# Fitting a Helical Minibinder to GreA

Let us start with a phenylalanine, an aromatic ring on a helix crowded with charged side chains. It belongs to our target, the bacterial transcription elongation factor GreA. The site takes in that helix, some neighbouring strands and several loops.

Here is the target: MAVESNGPIPITSVGHERLKEELKRLKTVDRPKVISEIAEARALGDLSENAEYHAAREKQGFIEGRIMELEDKLGRVQIINVGKGRTDRVVFGAMVSLIDVSDDSRGEEKTYRIVGDLEADIKNNAISISSPLAKSLINKTVGDIVTVNLPRGEKYYEVKDIQFLD

And here is the starting binder, 86 residues in three helices: MTEEEKKEEYKEQMKLYYEEAKNYLKENAEKITDEAYLEAEHLLDKLRNTIEQAERGDGDLKKMLIYARSLMDRVKYAIDEFLLEQ

Predicted complex (target, then binder):
Amino acid sequence: MAVESNGPIPITSVGHERLKEELKRLKTVDRPKVISEIAEARALGDLSENAEYHAAREKQGFIEGRIMELEDKLGRVQIINVGKGRTDRVVFGAMVSLIDVSDDSRGEEKTYRIVGDLEADIKNNAISISSPLAKSLINKTVGDIVTVNLPRGEKYYEVKDIQFLD
Amino acid sequence: MTEEEKKEEYKEQMKLYYEEAKNYLKENAEKITDEAYLEAEHLLDKLRNTIEQAERGDGDLKKMLIYARSLMDRVKYAIDEFLLEQ
Repeated sequence: MAVESNGPIPITSVGHERLKEELKRLKTVDRPKVISEIAEARALGDLSENAEYHAAREKQGFIEGRIMELEDKLGRVQIINVGKGRTDRVVFGAMVSLIDVSDDSRGEEKTYRIVGDLEADIKNNAISISSPLAKSLINKTVGDIVTVNLPRGEKYYEVKDIQFLD
Repeated sequence: MTEEEKKEEYKEQMKLYYEEAKNYLKENAEKITDEAYLEAEHLLDKLRNTIEQAERGDGDLKKMLIYARSLMDRVKYAIDEFLLEQ
């Protein structure tokens, strides 16, 4: 995989506002809270076997890493209007419905929104435009089949629908 | 410890984070959804790219180490989230 570019980072307008709010919350709420949780866990004594301490340290790692990413990259974002330039092809901002067609029985239908790297959130089906899945989908049309390489073998997904809702 | 020795230590620590995240994904690949696997793989690719930047001398190694640590943690979190849903 090529080295990540230092060029503009695409982001949706809604995503940009959410990330600014997230950064504020991380710095004013989440970071102070986890620092307090670590201090409380240290007061219990034996840190090497303290599950609360280790859990709080992992949580701190999440928070500090996310803050660093947002502070570094928000200055370089480029807001992409999702509705402008609508097309029958998968592009940034598309909502893409996929179905697993790796065998004769059609699999479950899944819908993903292709968003900027900073907005990615698998729990809400938002995949980064730079992810392998999204890269395989860019410029595809309804009916196209894409191949995804997995440890257990290749999987084939059919593009069932493309929408631009946000 | 010399400044150059510290720089090599940071790079080696990033590689340890990468190997730990990679092994965790390997151990759990059959137990998680395709979506979780692809997200974890993407995060792991970002970690590898960070190491490559560090090897070229690009940027602040201490900040890169912190970011690499967070990427390892995010790989594990993505996997653990779906394991708990079994």

Every structure and outcome we discuss is computed, from an assessment of the predicted interface, and none is measured. Each variant is built on the best design so far and compared with it.

## Two binder helices against the site

We begin with Y67K and D73W, and the interface is predicted to bind worse. Binder Tyr67 lies against the target's Met68 and Glu69, while binder Asp73 only grazes Glu58, Gly61 and our phenylalanine, Phe62. The variant cannot be placed reliably, so we have no new contacts to read. Losing one ring could hurt, and so could finding room for another. Neither swap is kept.

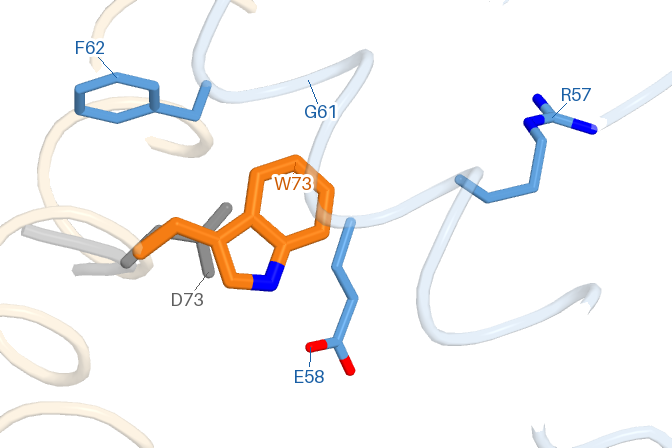
D73W beside target Arg57, Glu58, Gly61 and Phe62, with the old side chain gray, the new one orange and the target's residues blue. Dashes in these pictures mark polar contacts in a single prediction; the text counts only contacts that most of the models share.

Now take L38F with H42Y, a pair that outperforms the best design so far in prediction. Like the leucine before it, binder Phe38 sits on the target's Leu133, Val148 and Leu150, and a larger ring may cover that greasy patch more fully. Binder Tyr42 keeps the histidine's hydrogen bond to target Asp117 and its contact with Ser131, trading Ser130 for Ala120 and Ser128. We cannot divide the credit, and both swaps go forward.

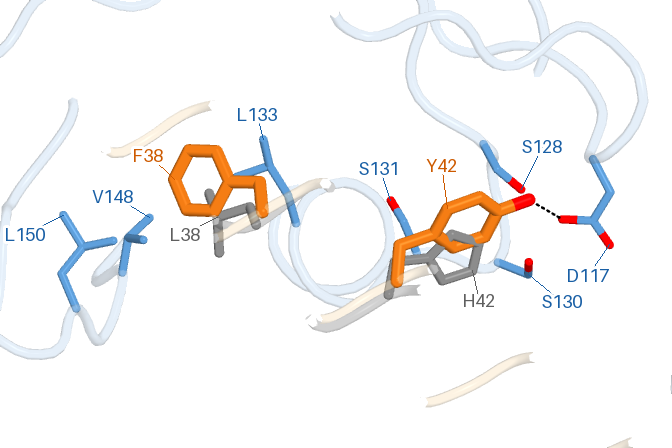
L38F and H42Y with target Asp117, Ser128, Ser130, Ser131, Leu133, Val148 and Leu150.

The variant with Y42K and N49D, modelled with the target, is seemingly a far weaker binder, and its position is uncertain. Binder Asn49 has no regular partner to lose, whereas Tyr42 offers a flat surface and a hydrogen bond. A flexible lysine may be a poor substitute for that ring, although the new aspartate could also be responsible. We leave both behind.

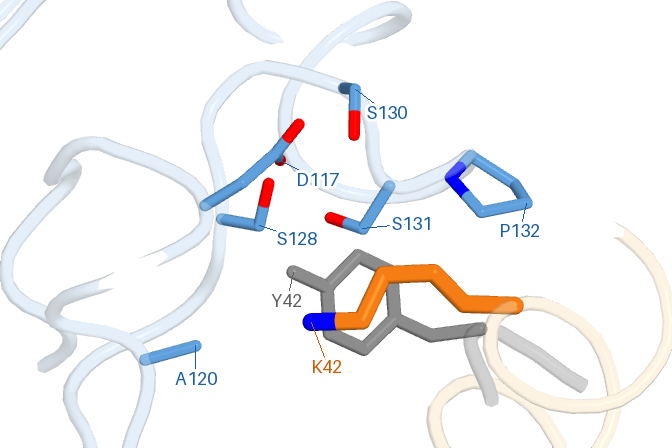
Y42K near target Asp117, Ala120, Ser128, Ser130, Ser131 and Pro132.

## The target's loops and hydrophobic patch

With the best design so far as baseline, E35P lowers predicted affinity. Binder Glu35 forms a salt bridge with target Lys110, hydrogen-bonds to Tyr112 and touches Ile122. With proline, no trustworthy arrangement emerges. Proline has neither the reach for those contacts nor a backbone amide hydrogen, so it may also disturb the start of helix 2. We keep the glutamate.

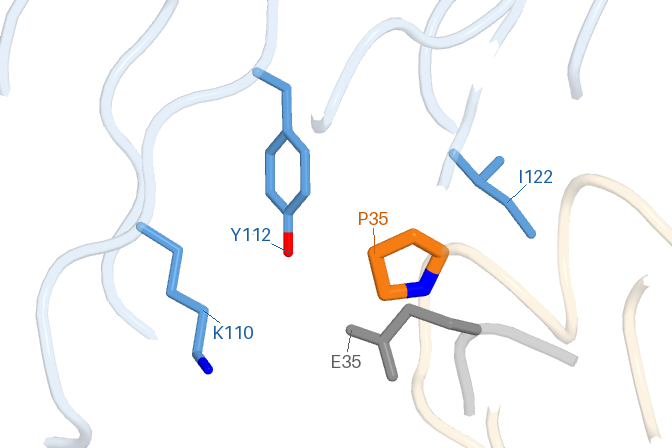
E35P with target Lys110, Tyr112 and Ile122.

If the binder acquires E35K, the complex is expected to be more stable. The lysine gives up target Lys110 and Tyr112, stays against Ile122, and hydrogen-bonds to that residue's backbone and to Asn125. Elsewhere, binder Lys46 gains a salt bridge to target Asp117, and binder Arg74 loses one to Glu69. A long side chain ending in a hydrogen-bond donor appears to suit this loop, even at the cost of a charge pair. Lys35 goes forward.

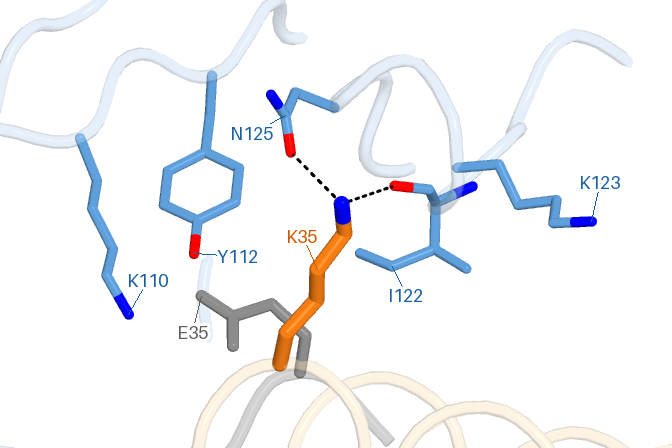
E35K with target Lys110, Tyr112, Ile122, Lys123 and Asn125.

For the variant with E30Q and T50F, the interface is predicted to bind better. Binder Glu30 by now only brushes the target's Pro151 and Arg152, while glutamine settles against Pro151 and hydrogen-bonds to its backbone. That fits the chemistry, since an amide can donate a hydrogen bond and a carboxylate cannot. Binder Phe50 reaches target Met1 and Val3, where threonine had no lasting partner. Either could explain the gain, and we keep both.

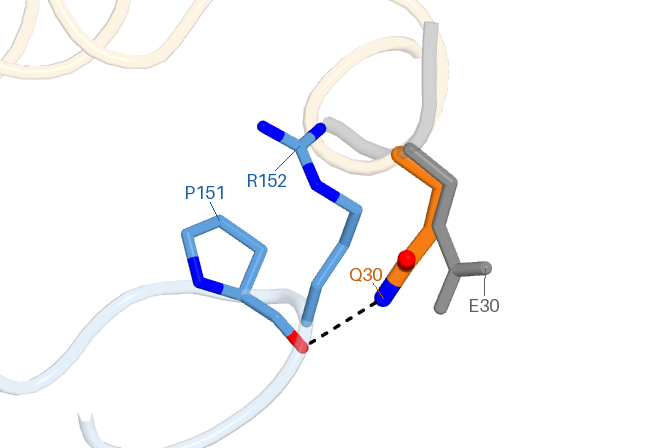
E30Q beside target Pro151 and Arg152.

Next comes F38Y, which falls far short of the best design so far in prediction. The only addition is a hydroxyl, yet the binder's ring leaves target Leu133 and Val148, retaining just Leu150. The binder moves, and its Lys35 loses Ile122 and Asn125. The likely lesson is that this patch accepts hydrocarbon, whether leucine or phenylalanine, but has little room or compensation for a polar tip. Phe38 stays.

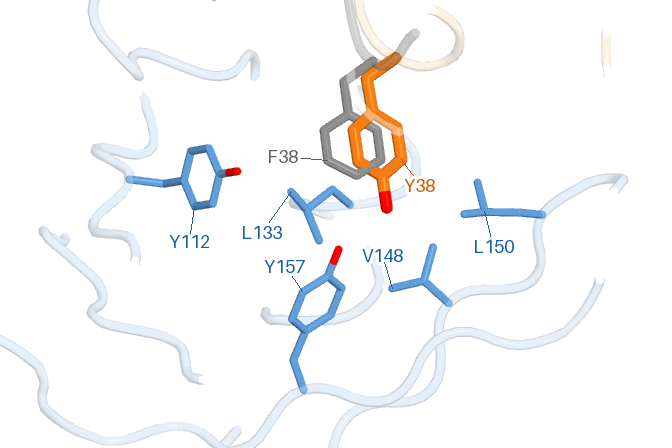
F38Y with target Tyr112, Leu133, Val148, Leu150 and Tyr157.

K35E and Y42H restore two starting residues, and the modelled variant is seemingly a weaker binder. Binder Glu35 returns to target Lys110 and Tyr112, giving up the hydrogen bonds to Ile122 and Asn125. Binder His42 still bonds to Asp117 but no longer reaches Ala120. This agrees with the earlier preference for lysine at 35, though it cannot tell us what histidine costs by itself. Lys35 and Tyr42 remain.

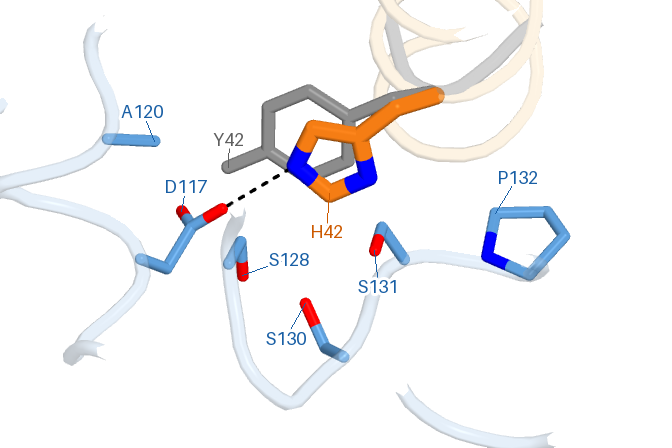
Y42H with target Asp117, Ala120, Ser128, Ser130, Ser131 and Pro132.

## The target's helical face and N-terminus

Against the same baseline, Y67H with R74D lowers predicted affinity sharply. Binder Tyr67 lies over target Met1, Gly65 and Glu69, hydrogen-bonding to the last, and binder Arg74 rests on Phe62. The variant has no dependable placement. A smaller ring and a new acid near a glutamate-rich helix are both plausible liabilities. Both variants that replace Tyr67 fare poorly, but each carries a second swap. We discard this pair.

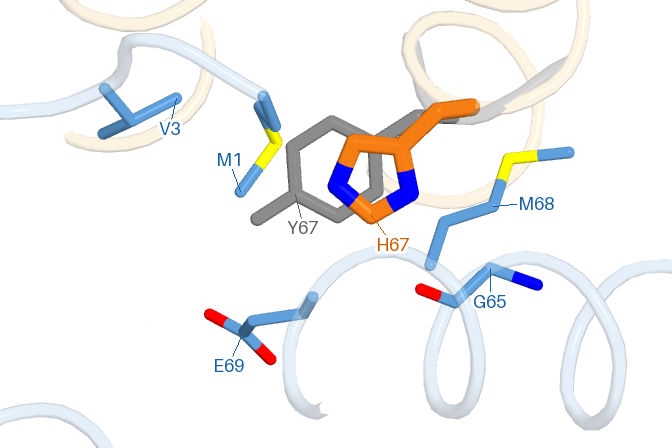
Y67H, with the variant laid onto the earlier design's pose, near target Met1, Val3, Gly65, Met68 and Glu69.

Give the binder Q53I and I66L, and the complex is expected to be far less stable. Binder Gln53 only skims target residues 3 to 5. In the variant the binder is displaced, with Ile53 against the target's acidic Glu69 and Asp72, and Leu66 on Gly61 instead of Met68. Binder Lys35 loses its hold on Ile122 and Asn125, and binder Lys46 approaches target Arg66, another positive charge. These changes may outweigh a new salt bridge from binder Arg56 to target Asp72. Neither swap stays.

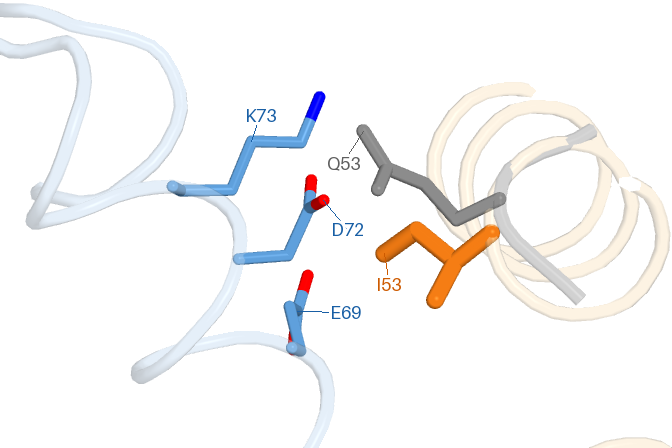
Q53I, with the old binder laid onto the new pose, near target Glu69, Asp72 and Lys73.

With Q53A alone, the interface is predicted to bind about the same. A glancing contact with the target's N-terminus becomes a methyl group against Glu4. The glutamine therefore seems to contribute little here, which suggests that its loss alone does not explain the previous result. We continue with Gln53.

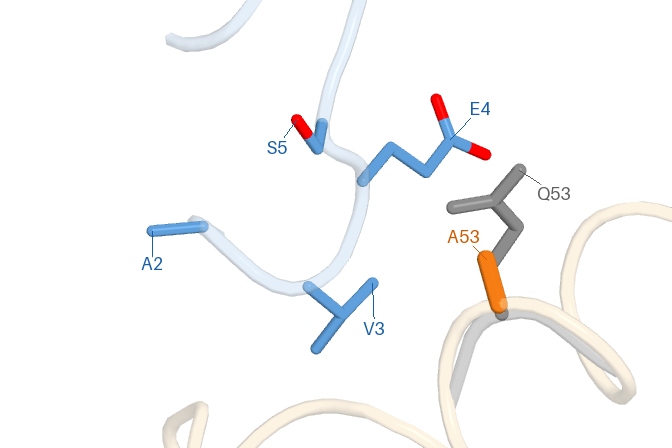
Q53A beside target Ala2, Val3, Glu4 and Ser5.

## Charges around the rim

The pair D34E and K63D outperforms the best design so far in prediction. Binder Glu34 retains the aspartate's contact with target Leu150 and its salt bridge to Lys155, loses Arg152, and hydrogen-bonds to Tyr157, perhaps thanks to its extra length. At binder position 63, lysine on target Met68 gives way to aspartate against Gly61 and, awkwardly, the negative Glu64.

The binder also repositions. Its Phe50 meets target Glu69, its Lys35 exchanges hydrogen bonds for contact with Lys123, and its Tyr42 loses a hydrogen bond to Asp117, though it has one to that residue's backbone. These mixed changes do not clearly explain the gain. Both swaps go forward.

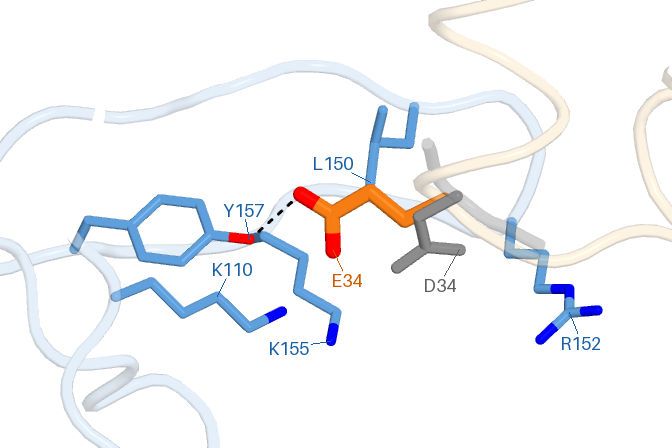
D34E with target Lys110, Leu150, Arg152, Lys155 and Tyr157.

Modelled with K35A and R74Q, the design is seemingly a far weaker binder. Binder Lys35 lies along target Ile122 and Lys123, and alanine reaches neither. Binder Arg74 has no persistent partner in this arrangement, and glutamine merely brushes Phe62. Binder Tyr42 also loses its bond to the target's Asp117 backbone, and binder Lys46 and Phe50 let go of Glu69. Shortening residue 35 is the natural suspect, but it is not isolated. We keep neither swap.

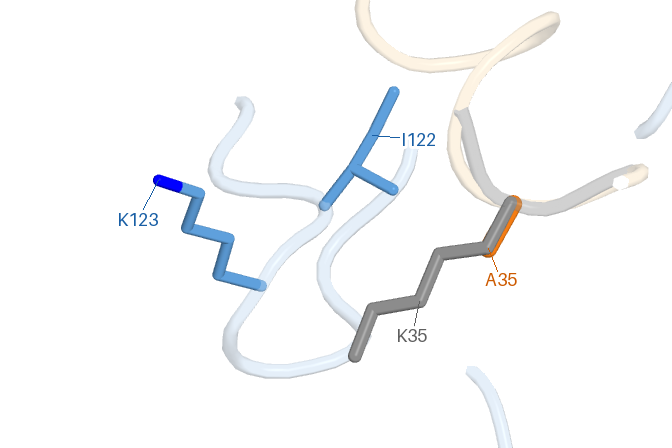
K35A beside target Ile122 and Lys123.

R48K leaves predicted affinity roughly at baseline. Binder Arg48 touches target Met1, and lysine keeps the charge but loses that contact, while binder Gln30 picks up target Arg152. The contact with the chain's tip appears dispensable. Arg48 stays.

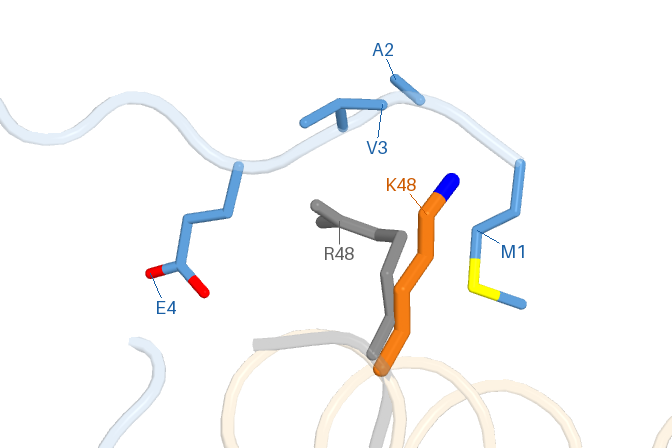
R48K near target Met1, Ala2, Val3 and Glu4.

Assuming the binder acquires D73V, the complex is expected to be less stable. Neither aspartate nor valine at this binder position touches the target consistently, so contacts do not explain the result. Valine is branched near the backbone and suits helices poorly, which could matter indirectly. We retain Asp73.

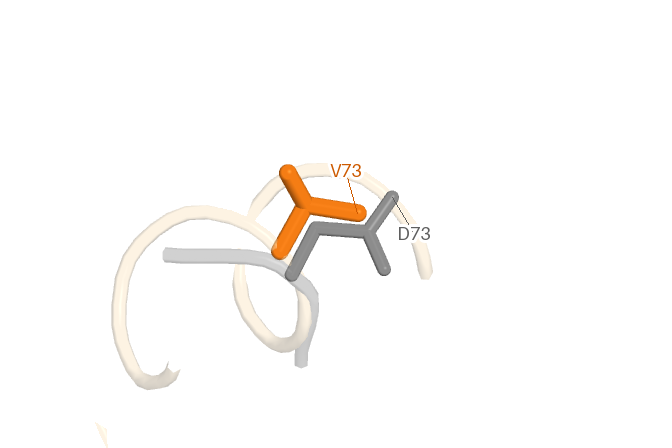
D73V, with no target residue close enough to be drawn.

For D73V together with A78L, the interface is predicted to bind far worse. Neither position engages the target before or after, yet binder Lys35 loses target Lys123, Tyr42 loses its bond to the Asp117 backbone, and Asp63 leaves Gly61. Since valine alone costs less, Leu78 seems to add a penalty in this setting, perhaps by altering how the binder's helices fit together. Both swaps are dropped.

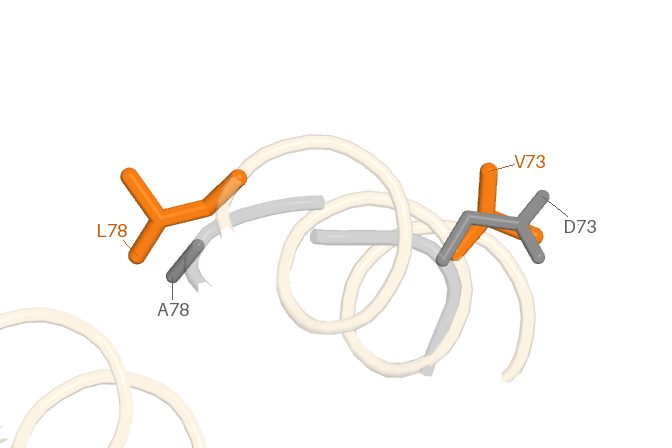
D73V and A78L, with no target residue close enough to be drawn.

## The whole interface

The best design overall carries E30Q, D34E, E35K, L38F, H42Y, T50F and K63D. It is predicted to bind far better than the starting design, with a confidently modelled interface.

Here is its sequence: MTEEEKKEEYKEQMKLYYEEAKNYLKENAQKITEKAYFEAEYLLDKLRNFIEQAERGDGDLKDMLIYARSLMDRVKYAIDEFLLEQ

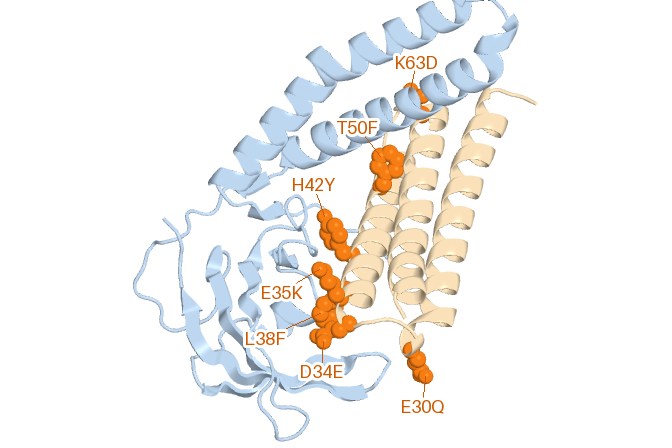
The whole final complex, with the target pale blue, the binder pale orange and the side chains that differ from the start as orange spheres.

So what does GreA want? The predictions favor an interface carried largely by binder helix 2. Position 38 calls for a nonpolar side chain, here phenylalanine, against target Leu133 and Leu150. Position 35 favors a long lysine along Ile122 and Lys123. These two preferences have the support of single swaps.

From paired swaps, and so less certainly, the predictions favor tyrosine at binder position 42 by target Asp117, glutamine at 30 by Pro151, and glutamate at 34 by Lys155 and Tyr157. On the target's helical face they favor aromatic rings at binder positions 50 and 67, over Gly65 and Glu69, with Tyr67 also reaching the Phe62 we began with. Asp63 comes along without a benefit shown on its own, and positions 48 and 53 tolerate lysine and alanine respectively.

The predictions argue against a hydroxyl on the ring at 38, proline at 35, and valine at 73, especially with leucine at 78. Even where a binder residue makes no contact with the target, changing it can weaken the predicted complex.